User: Which surface of the UPF0033 domain-containing protein from Pseudomonadota does this minibinder cover?

The target: MSDNEQDISVIGSSCPVPLIKLSQAVAEMAQGETLTITGDDPIFEVGVRDFCEANGHEILDVKVHAGGRIEIHIKV

The starting binder: SEEELRRRRRRKLRLFRFLTKKIYRYLKRKAEETGDEDYREALEVIEELYEEVEEADEDDVDELIEKFHEKLSRFYEDFEFLRDFVEVLFKQ

The two are predicted to dock like this:
């Protein structure tokens, strides 16, 4: 139960790869489960927001880190 | 239930269209920026497939995924993200 949360990194990847990886992760998840995805592509956050809006997922938190890294917490 | 299966197919088709559009825009941009024949060849295939997925309905989704695999597989070595893309569609 505490092991149901995923944490994936797409640092070093750019569109469309982060969205493909996010889609792979979400495909393995049940509704209500959460994951954290971290990326550093300049349009990473916009892309993830588009994905969540299109597929009905909720963004719970966004953390901005040094080096352009953005960490996004999502509820599926 | 049959209604749940239809909802899954609609979600699958929606994701299919979403990702195909992102890939199309990426390949179009790269082909224009680089003039690279590999990008142009992949773009031509994705452009045709994008038109098909936009016109597809729920009942055609599984057959269309097989067609994407068939048409894109020659690009998997040079464009690993295309392999990942098709794999995600099979999992849905």

Expert: It covers a largely hydrophobic patch on the target's helices, with polar residues around the rim, using its own first and fourth helices. The structures and binding effects described here are computed predictions, not measurements.

User: Taking the starting binder as the current lead, what happens when it receives F18->V, Y26->M and Q92->W?

Expert: F18 lies against target L19, D50, F51 and A54, Y26 rests on target P16, and Q92 grazes target S23 and A27. The mutant is predicted to bind far worse, with no reliable placement. Valine probably cannot fill the ring's space, though the other mutations may contribute.

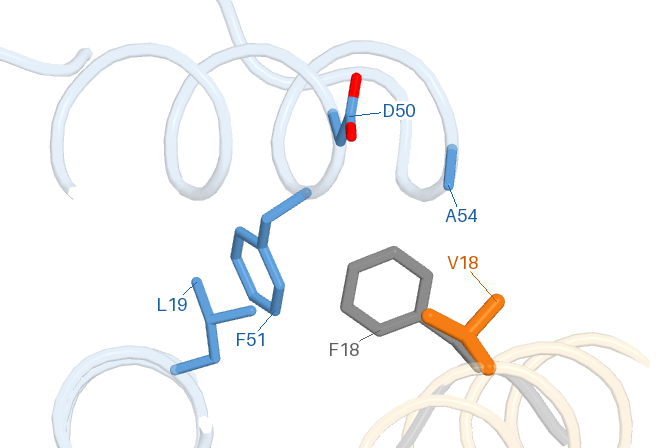
F18->V overlaid on the lead's pose near target L19, D50, F51 and A54, with the old side chain gray, the new one orange and target residues blue. Here and below, any dashes link polar atoms that lie close in one sampled model; the text counts only contacts that most of the models share.

User: What about L19->V, K22->E and Q92->S?

Expert: Binder L19 and K22 both touch the target's L19, K22 forms a salt bridge with target D50, and Q92 is peripheral. These mutations are predicted to diminish binding sharply, leaving the pose uncertain. Glutamate could repel target D50, and valine has less reach than leucine.

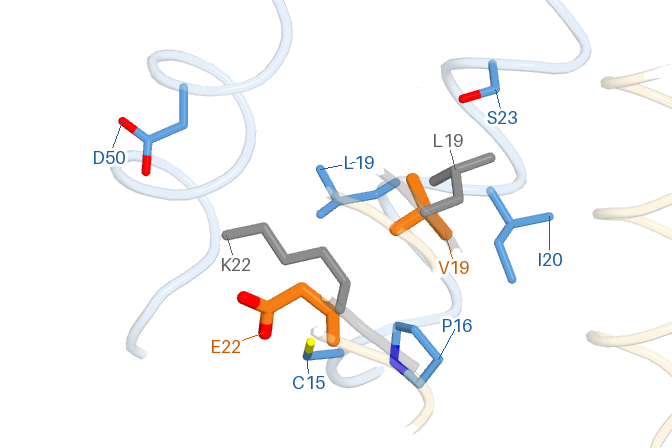
K22->E and L19->V beside target L19, I20 and D50.

User: How does R14->Y with F85->V fare?

Expert: R14 only brushes target A54, while F85 leans on target I20. The pair is predicted to bind much worse, and no dependable complex emerges. Less hydrophobic cover for target I20 is one possible cause.

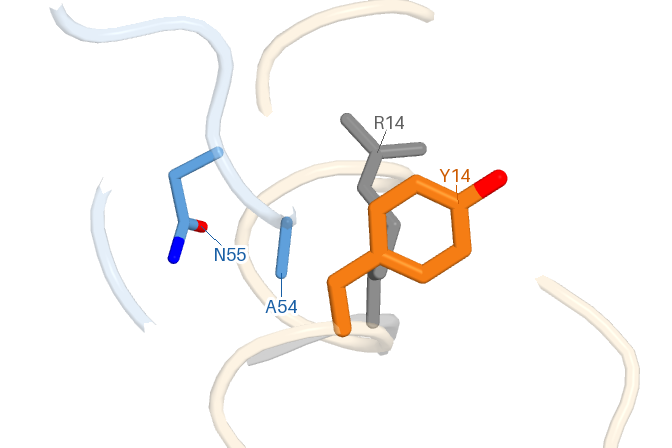
R14->Y near target A54 and N55.

User: And F18->D with Y26->H?

Expert: These replace the rings on the target's F51 patch and P16, respectively. The mutant is predicted to bind far worse. H26 stays on target P16 and hydrogen-bonds to the backbone of target C15, but D18 hardly reaches target F51. Binder L15 shifts from target S23 to F51, and K22 loses its salt bridge. Aspartate likely suits neither the nonpolar patch nor the neighboring negative charge of target D50.

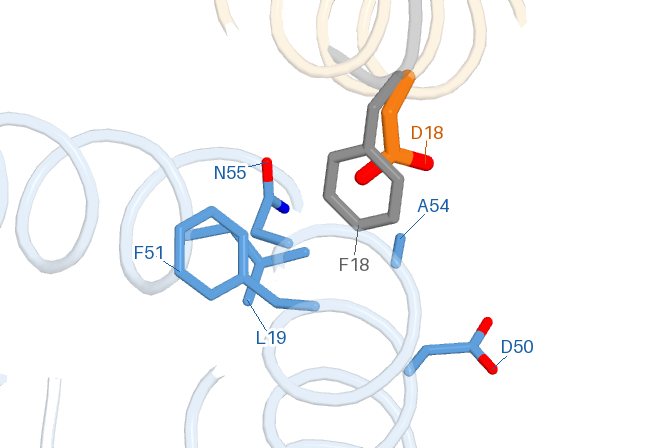
F18->D among target L19, D50, F51 and A54.

User: What do K22->A, Y26->Q and F81->K do?

Expert: K22 pairs with target D50, Y26 covers target P16, and F81 spans target P16 and I20. Together the mutations are predicted to diminish binding greatly. No trustworthy pose results, perhaps because the salt bridge is removed while polar side chains replace rings on a greasy surface.

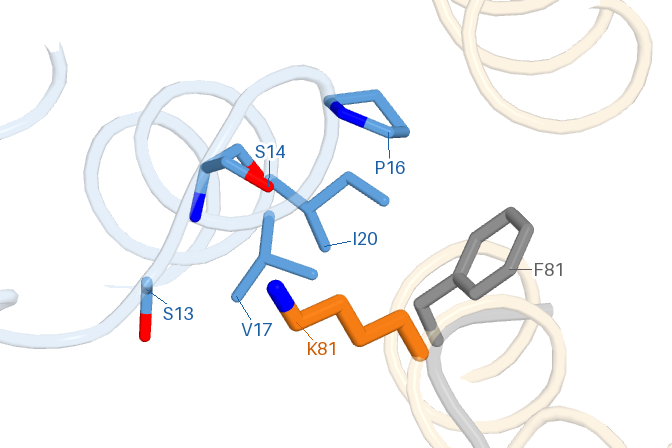
F81->K overlaid on the lead's pose near target P16, V17 and I20.

User: What follows from D84->S and V88->F?

Expert: D84 skims target I20 and Q24, and V88 sits against target S23 and Q24. This mutant is predicted to bind much worse and lacks a settled position. Phenylalanine may crowd the target helix, although its effect is not isolated.

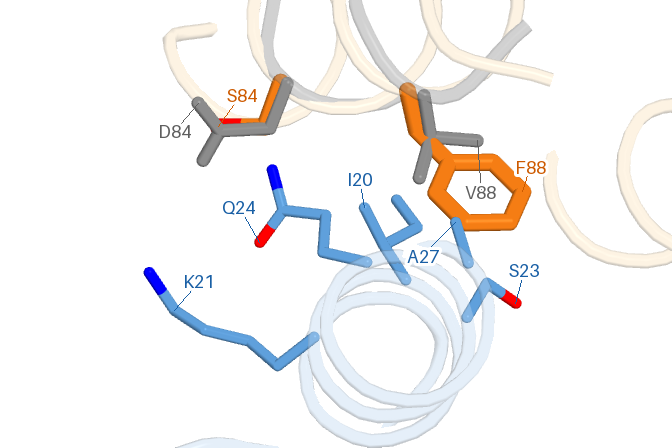
V88->F and D84->S overlaid on the lead's pose near target I20, S23 and Q24.

User: Suppose the mutations are L19->R and K22->G?

Expert: Both original residues contact the target's L19, with K22 also reaching target D50. The combination is predicted to diminish binding severely, with no clear docking. Arginine brings charge to a hydrophobic contact, while glycine removes the bridging side chain and may loosen the first helix.

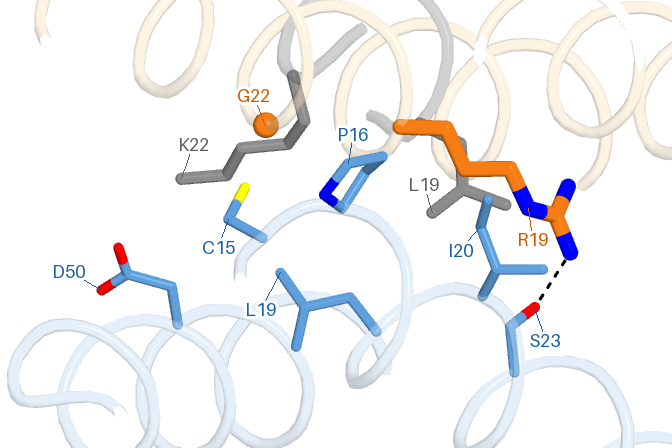
L19->R and K22->G beside target L19, I20 and D50.

User: How about L15->Y, D84->W and F85->V?

Expert: L15 touches target S23, D84 lightly meets target I20 and Q24, and F85 contacts target I20. The mutant is predicted to bind worse. Y15 lies on target F51 and N55 and hydrogen-bonds to target H57, W84 covers target V17, I20 and K21, and V85 still reaches target I20. However, binder L19 moves from target L19 to S23, and binder I23 leaves target P16. The new bulk seems to gain peripheral contacts at the expense of central ones.

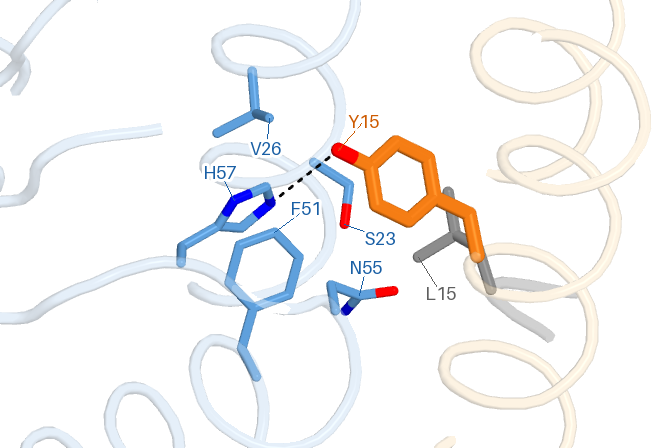
L15->Y near target S23, F51, N55 and H57.

User: What is the effect of K22->P, V88->L and Q92->L?

Expert: K22 supplies the salt bridge, V88 meets target S23 and Q24, and Q92 barely reaches the target. This set is predicted to bind far worse, and its placement is unresolved. Proline cannot pair with target D50 and probably distorts the binder's first helix.

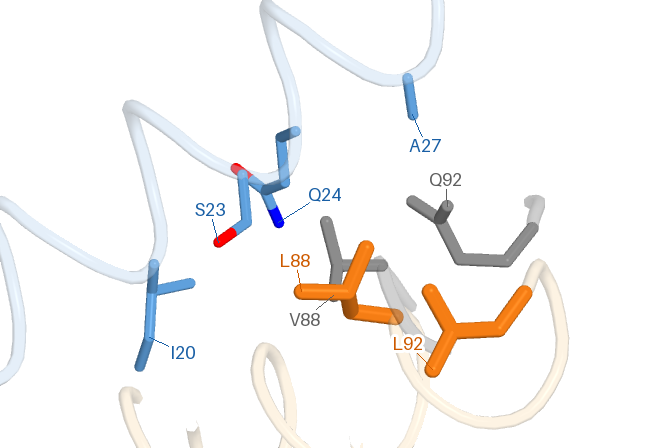
V88->L and Q92->L near target S23, Q24 and A27.

User: And at those positions, K22->H, V88->H and Q92->W?

Expert: Again, the old residues meet target L19 and D50, S23 and Q24, and the edge by A27. The mutations are predicted to diminish binding. H88 keeps valine's contacts and hydrogen-bonds to target S23, W92 rests on target A27, and Y26 gains target C15. H22 still touches target L19, but the salt bridge disappears, as does binder L15's contact with target S23. A shorter, mostly neutral histidine is likely a poor substitute for lysine.

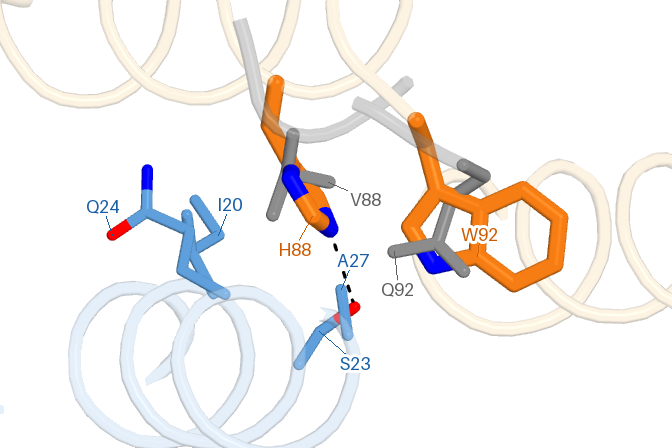
V88->H and Q92->W beside target S23, Q24 and A27.

User: What comes of L15->F, F18->L and F81->R?

Expert: L15 meets target S23, F18 covers the target's F51 patch, and F81 lies over target P16 and I20. The mutant is predicted to bind much worse, without a credible pose. Losing an aromatic contact from each binding helix could explain that.

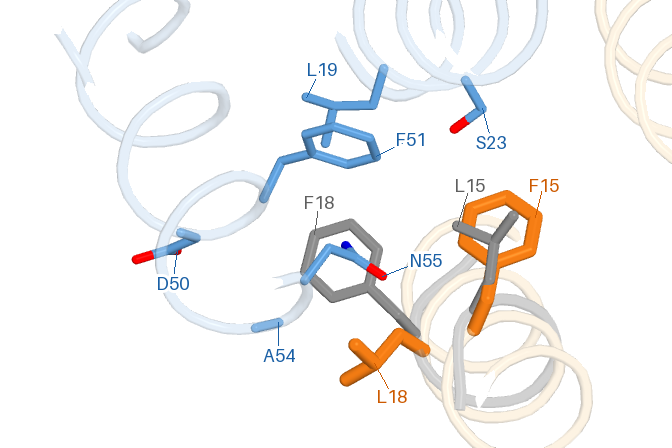
F18->L and L15->F overlaid on the lead's pose near target L19, S23 and F51.

User: How do D84->L and K91->A compare?

Expert: D84 grazes target I20 and Q24, and K91 has no lasting target contact. The mutant is predicted to bind about as well, so the current lead stays. L84 only brushes target I20 and A91 makes no stable contact, suggesting that these positions contribute little.

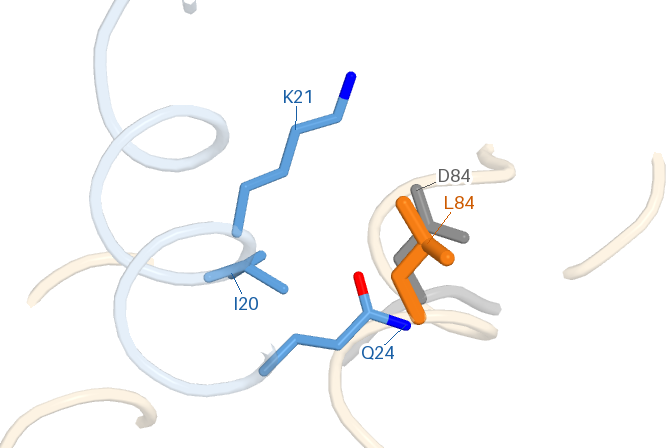
D84->L near target I20, K21 and Q24.

User: What about Y26->H, V45->I and E54->L?

Expert: Y26 rests on target P16, while V45 and E54, in the binder's second helix, have no lasting target contact. These mutations are predicted to boost binding, and the mutant becomes the current lead. H26 keeps target P16 and adds a hydrogen bond to the target's C15 backbone, while I45 and L54 stay off the interface. That bond may help, but the second-helix mutations could also matter. H26 made the same bond alongside F18->D, which points to the aspartate as the earlier problem.

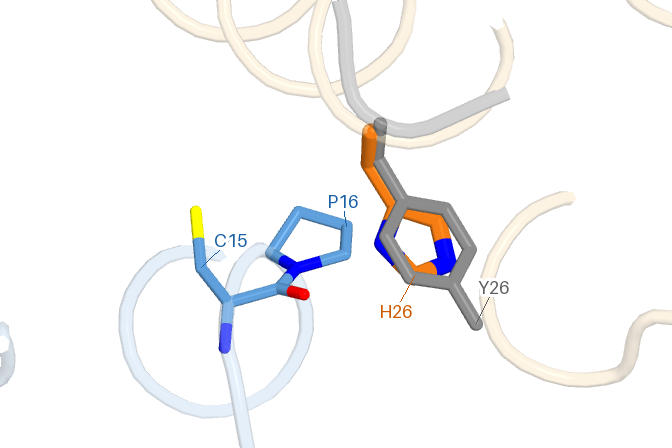
Y26->H beside target C15 and P16.

User: From this lead, what do K22->F and H26->W do?

Expert: K22 now touches target C15 and L19 and bridges to D50, while H26 holds the target's C15 backbone and P16. The pair is predicted to bind far worse, with no reliable arrangement. Phenylalanine cannot form the salt bridge, and the larger rings may crowd each other.

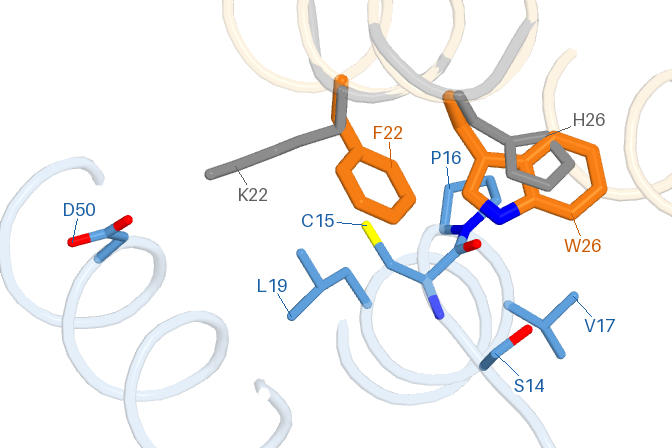
K22->F and H26->W overlaid on the lead's pose near target C15, P16, L19 and D50.

User: And R14->F, H26->W and Q92->N?

Expert: R14 skims target A54 and N55, H26 engages target C15 and P16, and Q92 skims target S23 and A27. This set is predicted to diminish binding greatly. Yet W26 keeps the backbone hydrogen bond and lies against target C15 and P16. F14 makes no stable contact and N92 brushes target A27, so the contacts do not explain so large a drop.

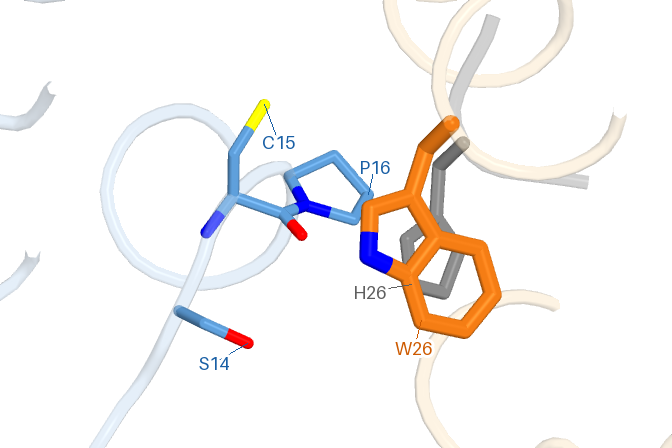
H26->W beside target S14, C15 and P16.

User: What happens with R14->K, I23->F and F81->L?

Expert: R14 is at the rim, while I23 and F81 both press on target P16, with F81 also reaching target I20. The mutant is predicted to bind much worse, and its pose is undetermined. The fit around the proline may depend on shape as well as hydrophobicity.

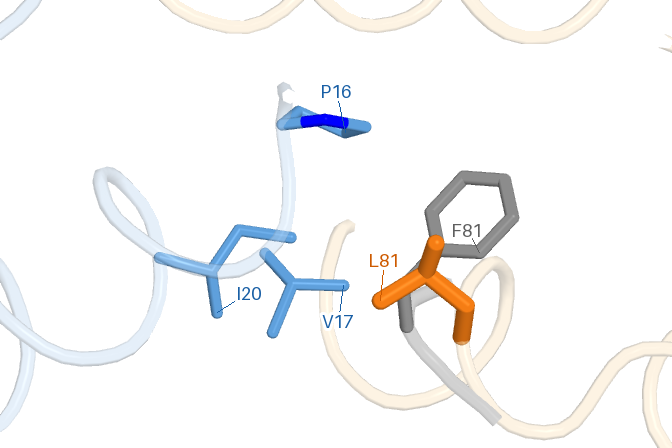
F81->L near target P16, V17 and I20.

User: How does L15->V with F85->E do?

Expert: In the current lead, L15 contacts target S23 and F51, and F85 contacts target I20. The mutations are predicted to diminish binding steeply, with no convincing complex. Valine shortens one contact and glutamate puts charge beside the target's isoleucine, so either could be responsible.

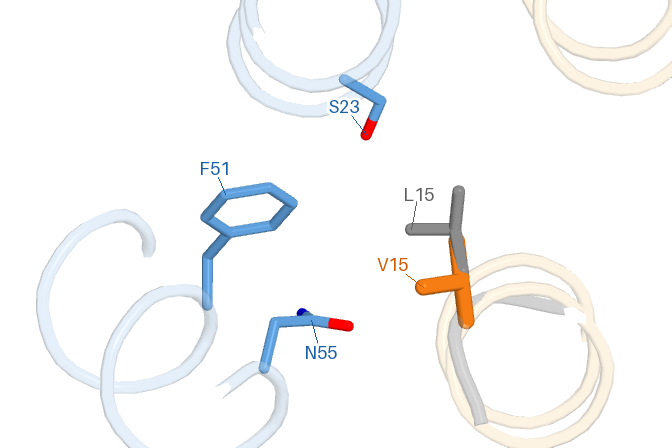
L15->V overlaid on the lead's pose near target S23, F51 and N55.

User: What about F81->V and V88->S?

Expert: F81 spans target P16 and I20, and V88 spans target S23 and Q24. This mutant is predicted to bind far worse. V81 retains only target P16, and S88 only target Q24. Q92 gains a hydrogen bond to the target's S23 backbone, but H26 loses its bond to target C15. The smaller side chains probably leave the fourth helix loosely packed against the target.

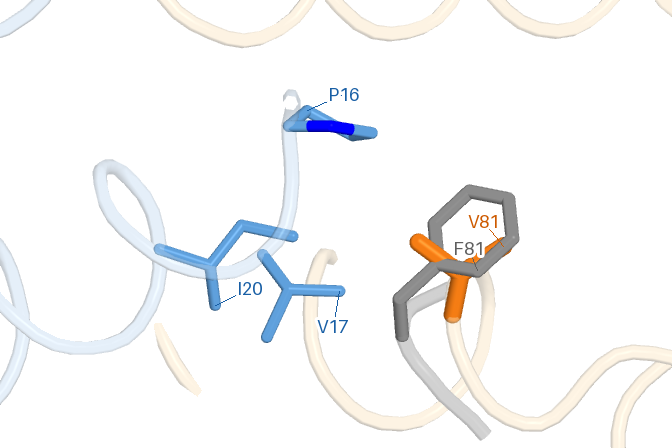
F81->V near target P16, V17 and I20.

User: And F68->A with E70->R?

Expert: Both lie in the binder's third helix, without lasting target contacts. The mutant is predicted to bind better and becomes the current lead. Neither new residue engages the target, but binder L19 now also reaches target I20. A shift in the binder's helix packing might be responsible, though the contacts do not establish that.

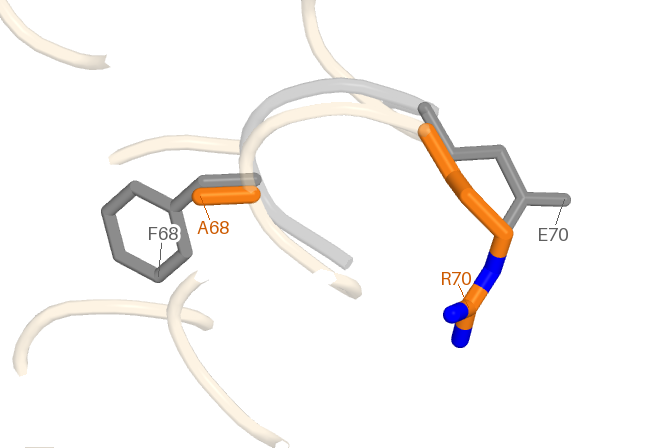
F68->A and E70->R, with no target residue close enough to be drawn.

User: Which design is best overall?

Expert: The current lead, carrying Y26->H, V45->I, E54->L, F68->A and E70->R. It is predicted to bind far better than the starting binder, with a confidently modelled interface.

Its sequence: SEEELRRRRRRKLRLFRFLTKKIYRHLKRKAEETGDEDYREALEIIEELYEEVLEADEDDVDELIEKAHRKLSRFYEDFEFLRDFVEVLFKQ

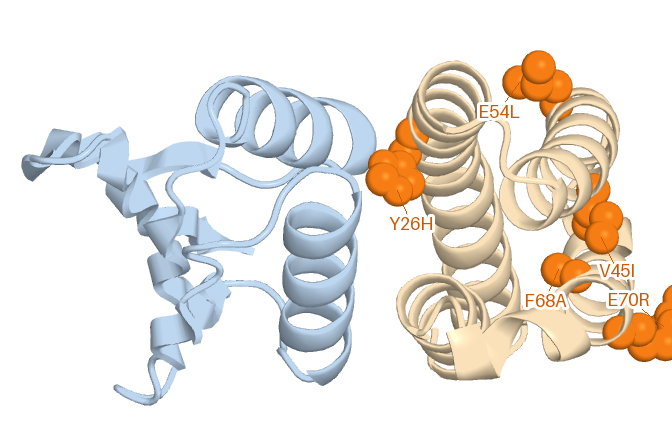
The final complex, with the target pale blue, the binder pale orange and side chains that differ from the start as orange spheres.

User: What does this target want from a binder?

Expert: The predictions favor well-fitted hydrophobic side chains: binder F18 on the target's L19, F51 and A54 patch, binder L19 on target L19 and I20, and binder I23 and F81 around target P16. Moderately sized L15 and V88 cover target S23 and Q24. On the polar side, they favor a positive K22 opposite target D50 and a ring such as H26 that rests on target P16 while hydrogen-bonding to the C15 backbone.

Since mutations come in groups, individual preferences remain inferences. Still, the predictions argue against shrinking or charging the binder's F18, F81 or F85, although F85 makes no clear contact in the final model. They also discourage giving up the salt bridge, putting proline or glycine in the first helix, and adding bulk at the rim that displaces central contacts.